# Substitutions in a Nanobody Directed at a Carrier Domain

The starting design was a 126-residue nanobody, modelled against a largely helical patch of its target, a carrier domain-containing protein. All structures and binding outcomes described here were computed, not measured.

Target sequence: MEAEESLRRRVEEALRRAIGAILPTVPPELVTGDKHLRDLGADSVDRIEIILDVTARLGVDEPMSSFSDIPDIDALVDRLSRAVGA

Starting nanobody: QVQLQESGGGLVQPGGSLRLSCAASGFTISTNNMYWVRQAPEKGLEWVSTIRERTGLTYYKDSVKGRFTVSRDNAKNTLYLQMNSLKPEDAAQYYCAKRGRGSYSDGSLEEVLSYRGQGTQVTVSS

Structure prediction before any mutation:
């Protein structure tokens, strides 16, 4: 329970840093779990860069295609958490 | 007029190195995010690398990470891709690119990176 919550928090922080690096004009308060990255104004190249940035921060060694078709940030955090835990 | 001209391609043996150049005119490289993309025969355009204008941060496709390095020379308005440890799967037409106008949140790579040069061919002999 606490280890899983700590991992999820670490993943969320890494993703927020990646979003901030790639989409620096997006206010942090608009980055909510129910949004897809496209809802923040990310195009296909931005989304590639965000995934690569966050997986590098987390040490995840999976192909970028493993993170396609994810409906929102909450689901992306869940998917990244499973990748880190694996 | 935005123009990009790639050069430096050629035939190289596996494990060899090439340095691609991209001369830009009509805009300033240092104030634009710049990209390398490639296309193998009968395949779609594939993203390779990014250098972000504001931060200088670089991103690479997983299969080229550690082997390729993107850089720029702002005084020459030129983008570079240093390619080391080349593999047969790296053989492709290489383009430098910049974003086009407009928002393409669901656009293809070709639609997002609509400014490209003629490309330069990289061939890796077996």
């Amino acid at each position: 329970m606490e280890a899983e919550e700590s991992l999820r928090r670490r993943v969320e922080e890494a993703l927020r840093r990646a979003i901030g690096a790639i989409l620096p004009t997006v206010p942090p308060e608009l980055v909510t779990g129910d949004k897809h990255l496209r809802d923040l104004g990310a195009d296909s190249v931005d989304r590639i860069e965000i995934i690569l940035d966050v997986t590098a921060r987390l040490g995840v060694d999976e192909p970028m295609s493993s993170f396609s078709d994810i409906p929102d940030i909450d689901a992306l955090v869940d998917r990244l958490s499973r990748a880190v835990g694996a | 007029q935005v123009q990009l001209q790639e050069s430096g391609g050629g035939l190289v043996q596996p494990g060899g190195s090439l340095r691609l150049s991209c001369a830009a005119s009509g805009f300033t490289i240092s104030t634009n995010n710049m990209y390398w993309v490639r296309q193998a025969p009968e395949k779609g355009l594939e993203w390779v690398s990014t250098i972000r204008e504001r931060t200088g941060l670089t991103y690479y496709k997983d299969s080229v990470k550690g082997r390729f390095t993107v850089s720029r020379d702002n005084a020459k308005n030129t983008l570079y891709l240093q390619m080391n440890s080349l593999k047969p799967e790296d053989a492709a037409q290489y383009y430098c690119a910049k974003r086009g106008r407009g928002s393409y949140s669901d656009g293809s790579l070709e639609e997002v990176l609509s400014y490209r040069g003629q490309g330069t061919q990289v061939t890796v002999s077996s």

Residues are numbered sequentially along each chain, not by an antibody scheme.

The nanobody's Y35, V112 and L113 gathered around target V45, while framework W47 lay against target I48 and L52. In CDR2, T50, R52 and Y59 all met target E49. CDR3 supplied salt bridges from R99 to target D43 and D46, and from D106 to target R38.

Each step altered the template, meaning the best design so far, and was judged against it.

## 1. L to I at position 109

If L to I at position 109 was introduced, binding was predicted to improve. In CDR3, leucine had grazed target S44 and V45; isoleucine also brushed I48, and binder R52 gained a salt bridge to target D46. Branching nearer the backbone may have suited this helical surface. The variant became the template.

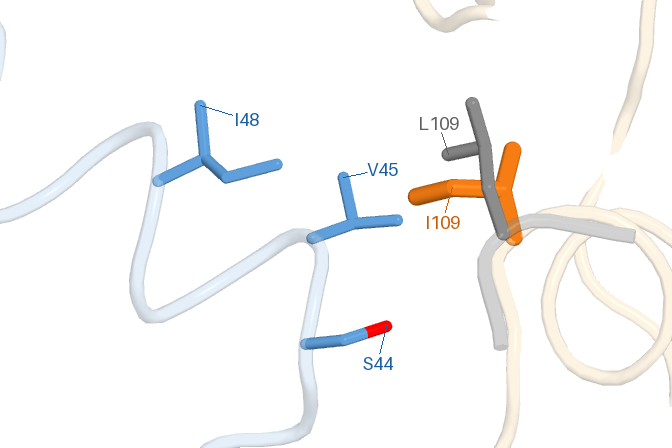
L to I at position 109 beside target S44, V45 and I48, with the old side chain gray, the new one orange and target residues blue. Dashes in these pictures mark polar contacts in a single prediction; some don't hold up in repeat predictions, and the text doesn't count them.

## 2. T to V at position 55, Y to L at position 59

These CDR2 substitutions seemed to hurt predicted binding badly, leaving no reliable pose. T55 had lacked steady contact, but Y59 had rested against target I22, E49, L52 and D53 and hydrogen-bonded to D53. Losing its ring and hydroxyl was the likelier cause, although neither substitution was tested alone.

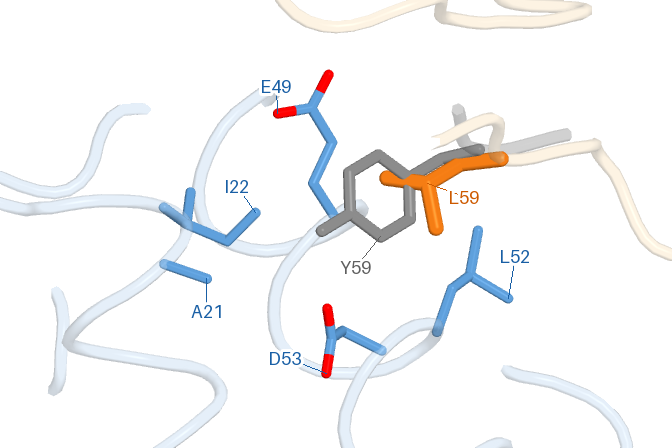
Y to L at position 59, near target I22, E49, L52 and D53.

## 3. Y to D at position 35, S to F at position 105, S to A at position 108

With these substitutions in place, predicted binding fell steeply. Y35 in CDR1 had covered target V45; in CDR3, S105 had made a backbone hydrogen bond to target R47, and S108 had grazed target S44. No dependable complex emerged. Charge beside valine or added bulk in the loop could have been responsible.

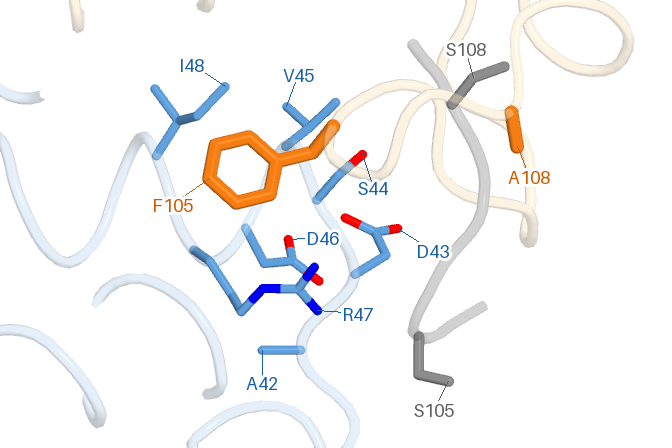
S to F at position 105 and S to A at position 108, overlaid on the template pose near target S44 and R47.

## 4. Y to R at position 59

Once Y to R at position 59 was introduced, the modelled interaction weakened greatly and the pose became uncertain. Arginine might seem suited to target E49 and D53, but tyrosine had also covered nonpolar I22 and L52. Complementary charge apparently could not replace that aromatic packing.

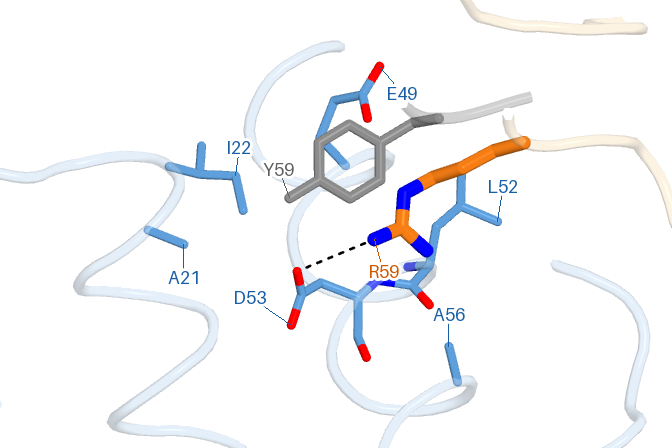
Y to R at position 59, with target I22, E49, L52 and D53.

## 5. R to Y at position 99

R to Y at position 99 pushed predicted binding sharply downward, and the nanobody could not be placed with confidence. R99 had paired with target D43, in a loop, and D46, in the adjoining helix. Neutral tyrosine cannot form those salt bridges, which probably explained the loss.

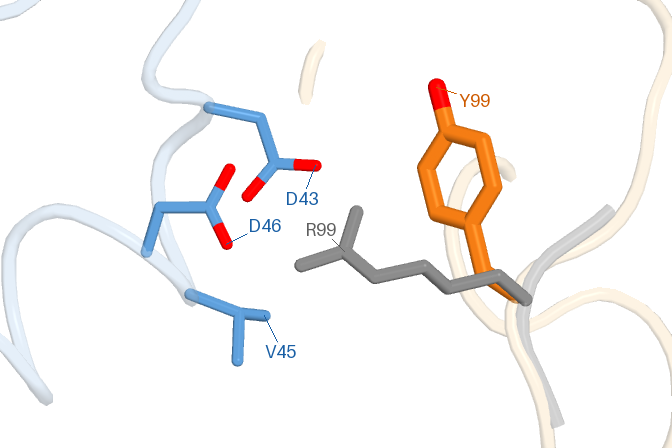
R to Y at position 99, overlaid on the template pose beside target D43, V45 and D46.

## 6. T to F at position 55, I to Y at position 109

The computed effect of this pair was strongly unfavorable for binding. Position 55 still made no steady contact. Y109 pressed against target S44, V45 and I48, which isoleucine had only brushed, and binder D106 gained packing against target R38. However, binder R52 lost its hold on target I22 and D46. Closer packing by CDR3 may have come at the expense of CDR2.

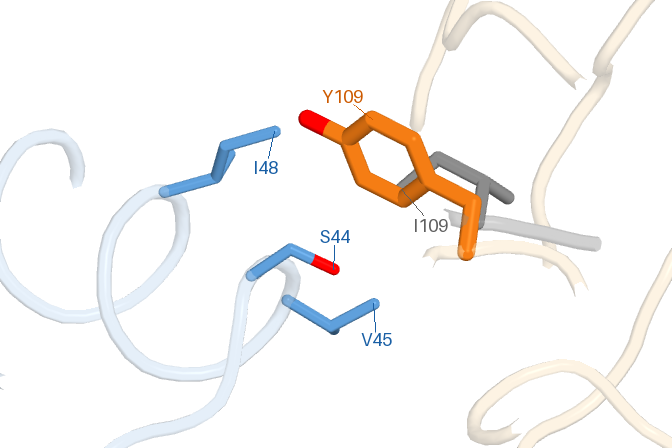
I to Y at position 109, beside target S44, V45 and I48.

## 7. R to D at position 54, L to F at position 113

Together these substitutions appeared to damage predicted binding severely, and no trustworthy pose remained. R54 in CDR2 had leaned on target loop residue P24, and L113 in CDR3 on target V45. Either the charge reversal or crowding by the rigid ring could have spoiled the fit.

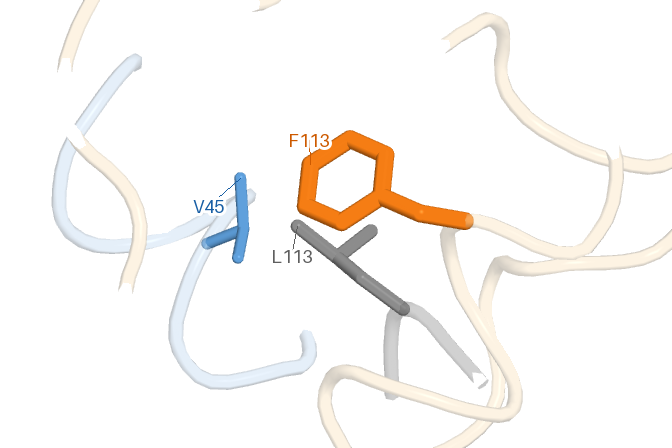
L to F at position 113, next to target V45.

## 8. R to F at position 99, S to W at position 105

With both aromatic residues in CDR3, expected binding fell far below the template's, without a settled pose. Phenylalanine removed the charge that had engaged target D43 and D46, echoing step 5. Any separate cost of tryptophan, at the backbone hydrogen bond to target R47, could not be distinguished.

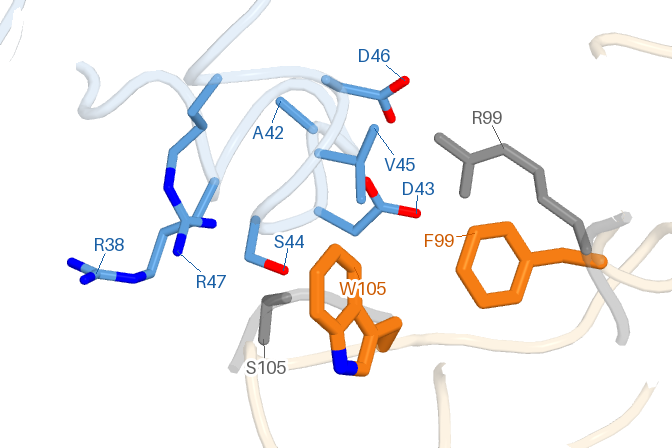
R to F at position 99 and S to W at position 105, overlaid on the template pose near target R38, D43, D46 and R47.

## 9. Y to F at position 35

Once Y to F at position 35 was introduced, the predicted interaction weakened drastically and lost its defined arrangement. Only a hydroxyl had been removed from the ring lying on target V45. That packing contact did not explain so large an effect.

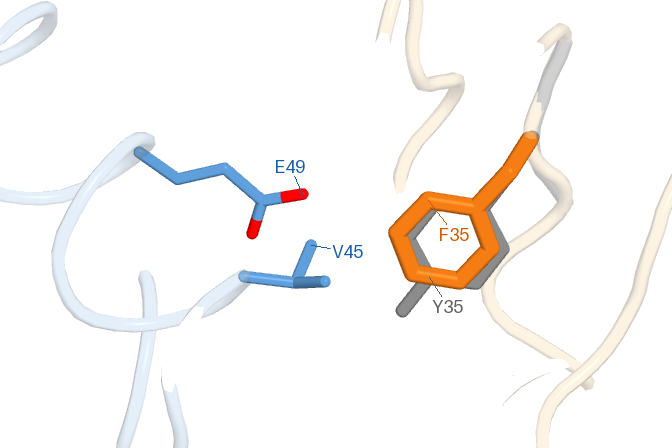
Y to F at position 35, overlaid on the template pose beside target V45 and E49.

## 10. Y to G at position 35, Y to V at position 59, I to L at position 109

This combination drove computed binding far downward, leaving the pose unresolved. It removed the rings that had covered target V45 and the patch around target I22 and L52, and it reversed step 1. Both tyrosines had already proved sensitive, so their loss probably dominated.

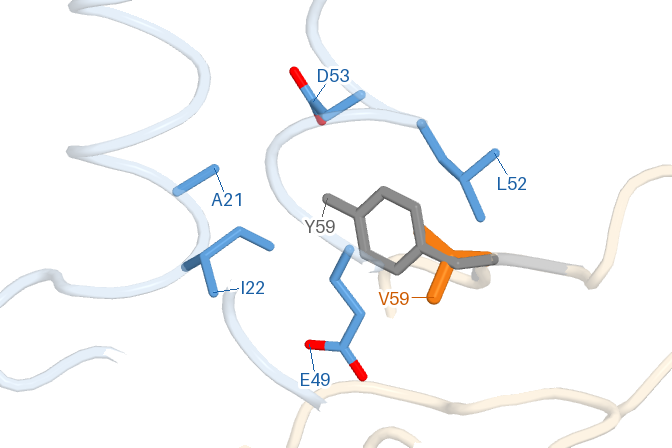
Y to V at position 59, overlaid on the template pose near target I22, E49, L52 and D53.

## 11. R to M at position 52, R to N at position 99, V to D at position 112

The predicted effect on binding was highly unfavorable, with no credible pose. Between them, the arginines had formed salt bridges to target D43, D46 and E49, while V112 had touched target D43 and V45. Removing positive charges and adding a negative one probably mismatched this acidic surface.

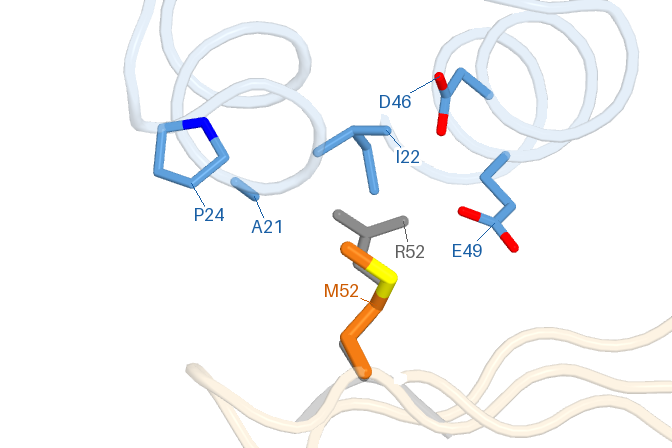
R to M at position 52, overlaid on the template pose near target I22, D46 and E49.

## 12. T to R at position 50

If T to R at position 50 was introduced, binding was expected to weaken greatly. Threonine had nestled against target E49 and hydrogen-bonded to it; the variant had no reliable placement. Despite its complementary charge, arginine was probably too long for the space.

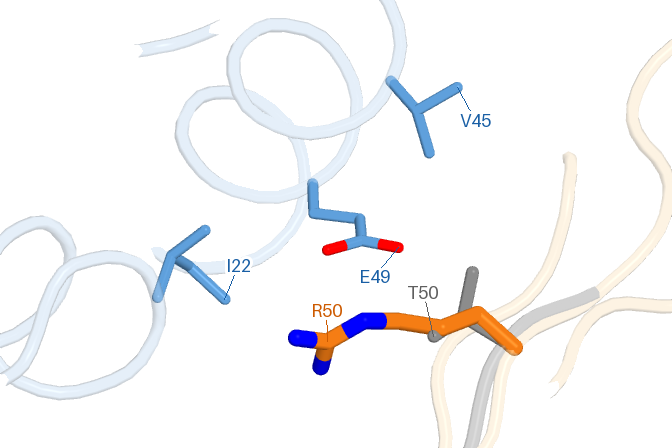
T to R at position 50, overlaid on the template pose beside target I22, V45 and E49.

## 13. S to A at position 108

S to A at position 108 seemed not to matter for predicted binding. Alanine skimmed target S44 as serine had, suggesting that the hydroxyl was dispensable and that the loss in step 3 arose from the other substitutions. The template from step 1 was retained.

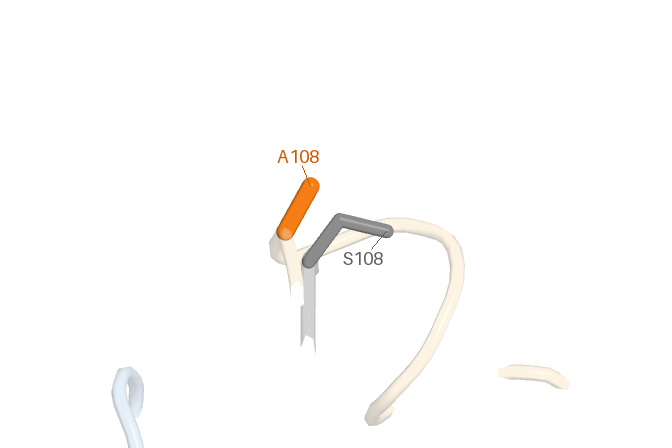
S to A at position 108, with no target residue close enough to draw.

## 14. R to G at position 52

With R to G at position 52 in place, modelled binding fell sharply and the pose became doubtful. Arginine had lain against target I22, hydrogen-bonded to its backbone and formed salt bridges with D46 and E49. Glycine, lacking a side chain, presumably surrendered both packing and charge pairing.

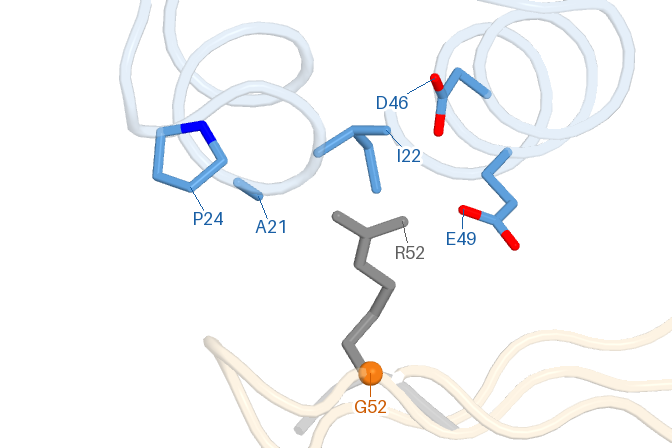
R to G at position 52, overlaid on the template pose near target I22, D46 and E49.

## 15. R to Y at position 99, Y to R at position 104

Once these CDR3 residues were exchanged, the computed interaction weakened severely, yielding no convincing complex. Y104 had only grazed target D43. An arginine there apparently could not stand in for the salt bridges from R99 to target D43 and D46, suggesting that the charge's location mattered.

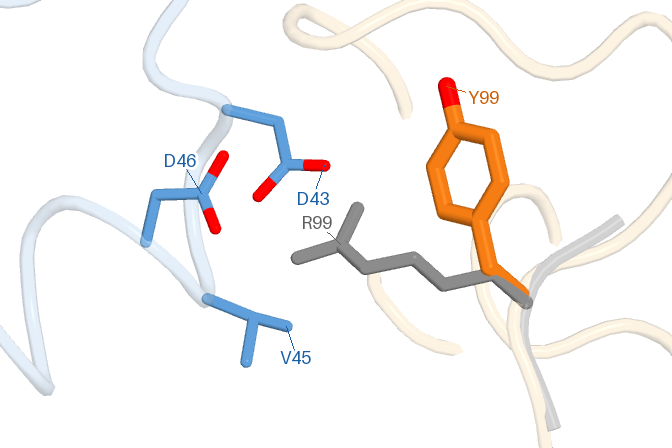
R to Y at position 99, overlaid on the template pose with target D43, V45 and D46.

## 16. S to P at position 105, G to D at position 107

This CDR3 pair pushed predicted binding upward. Both positions kept their backbone hydrogen bonds, to target R47 and S44 respectively, and proline added packing against target R38. Binder S103 gained a hydrogen bond to target D43, while binder R52 lost its salt bridge to target D46. Adding proline and replacing glycine both restrict a backbone and may have steadied the loop, though their contributions were not separated. The variant became the template.

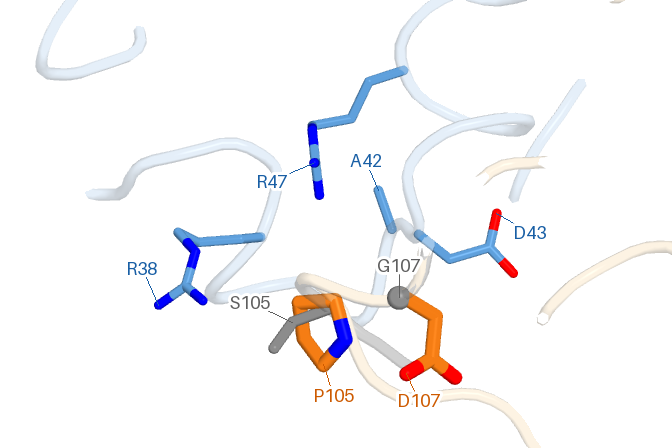
S to P at position 105 and G to D at position 107, near target R38, A42, D43 and R47.

## 17. S to R at position 103

The effect of S to R at position 103 was unfavorable for predicted binding. This CDR3 serine had fitted against target D43 and hydrogen-bonded to it. Arginine instead formed a salt bridge with target D46, already a partner of binder R99, which apparently did not repay the loss. The template stayed unchanged.

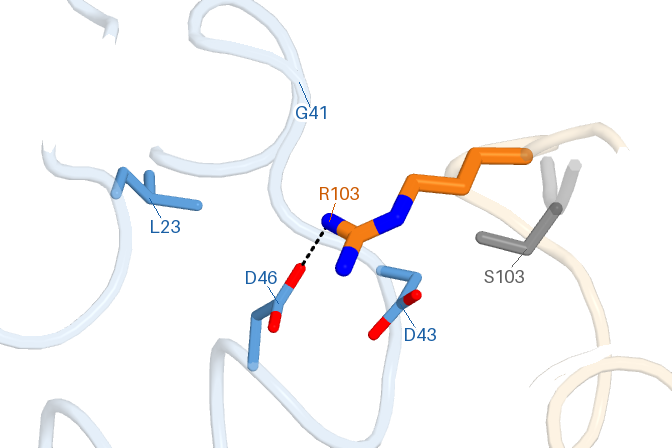
S to R at position 103, near target D43 and D46.

## 18. I to F at position 29, E to Y at position 53, S to A at position 114

If these substitutions were introduced together, binding was predicted to improve, and they were carried forward. The positions lay in CDR1, CDR2 and CDR3 respectively. None touched the target steadily before or after, so contacts did not explain the gain. Altered loop shape or reduced negative charge near an acidic target may have contributed.

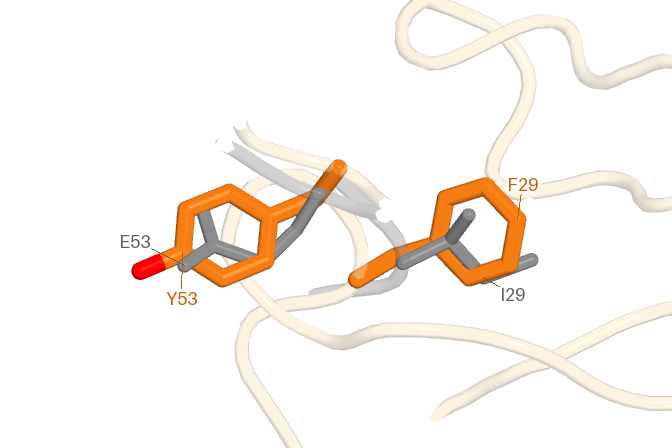
I to F at position 29 and E to Y at position 53, with no target residue close enough to draw.

## The final design and what the target favored

Step 18 gave the best design, which combined the substitutions of steps 1, 16 and 18 and was predicted to bind far better than the start. Its confidently modelled interface also included a hydrogen bond from framework D62 to the backbone of target M64.

Final nanobody: QVQLQESGGGLVQPGGSLRLSCAASGFTFSTNNMYWVRQAPEKGLEWVSTIRYRTGLTYYKDSVKGRFTVSRDNAKNTLYLQMNSLKPEDAAQYYCAKRGRGSYPDDSIEEVLAYRGQGTQVTVSS

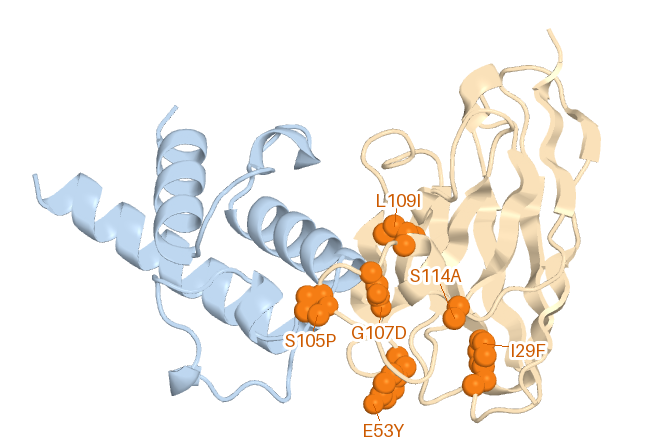
The final complex, with the target pale blue, the binder pale orange and side chains that differ from the start as orange spheres.

The predictions favored precisely placed positive charge: binder R99 facing target D43 and D46, and binder R52 facing target E49. Small hydroxyl-bearing side chains were preferred at binder positions 50 and 103, and tyrosines at 35 and 59. Binder W47, V112 and L113 supplied nonpolar packing around target V45, I48 and L52, and binder D106 paired with target R38, although none of these was tested alone. In CDR3, the predictions favored isoleucine at 109 and the combination of P105 with D107.

They disfavored replacing R52, R99, Y35 or Y59, and adding arginine at 50, 59 or 103 despite the nearby acids. Aromatic residues at 105, 109 and 113 also accompanied large predicted losses, though always alongside other substitutions.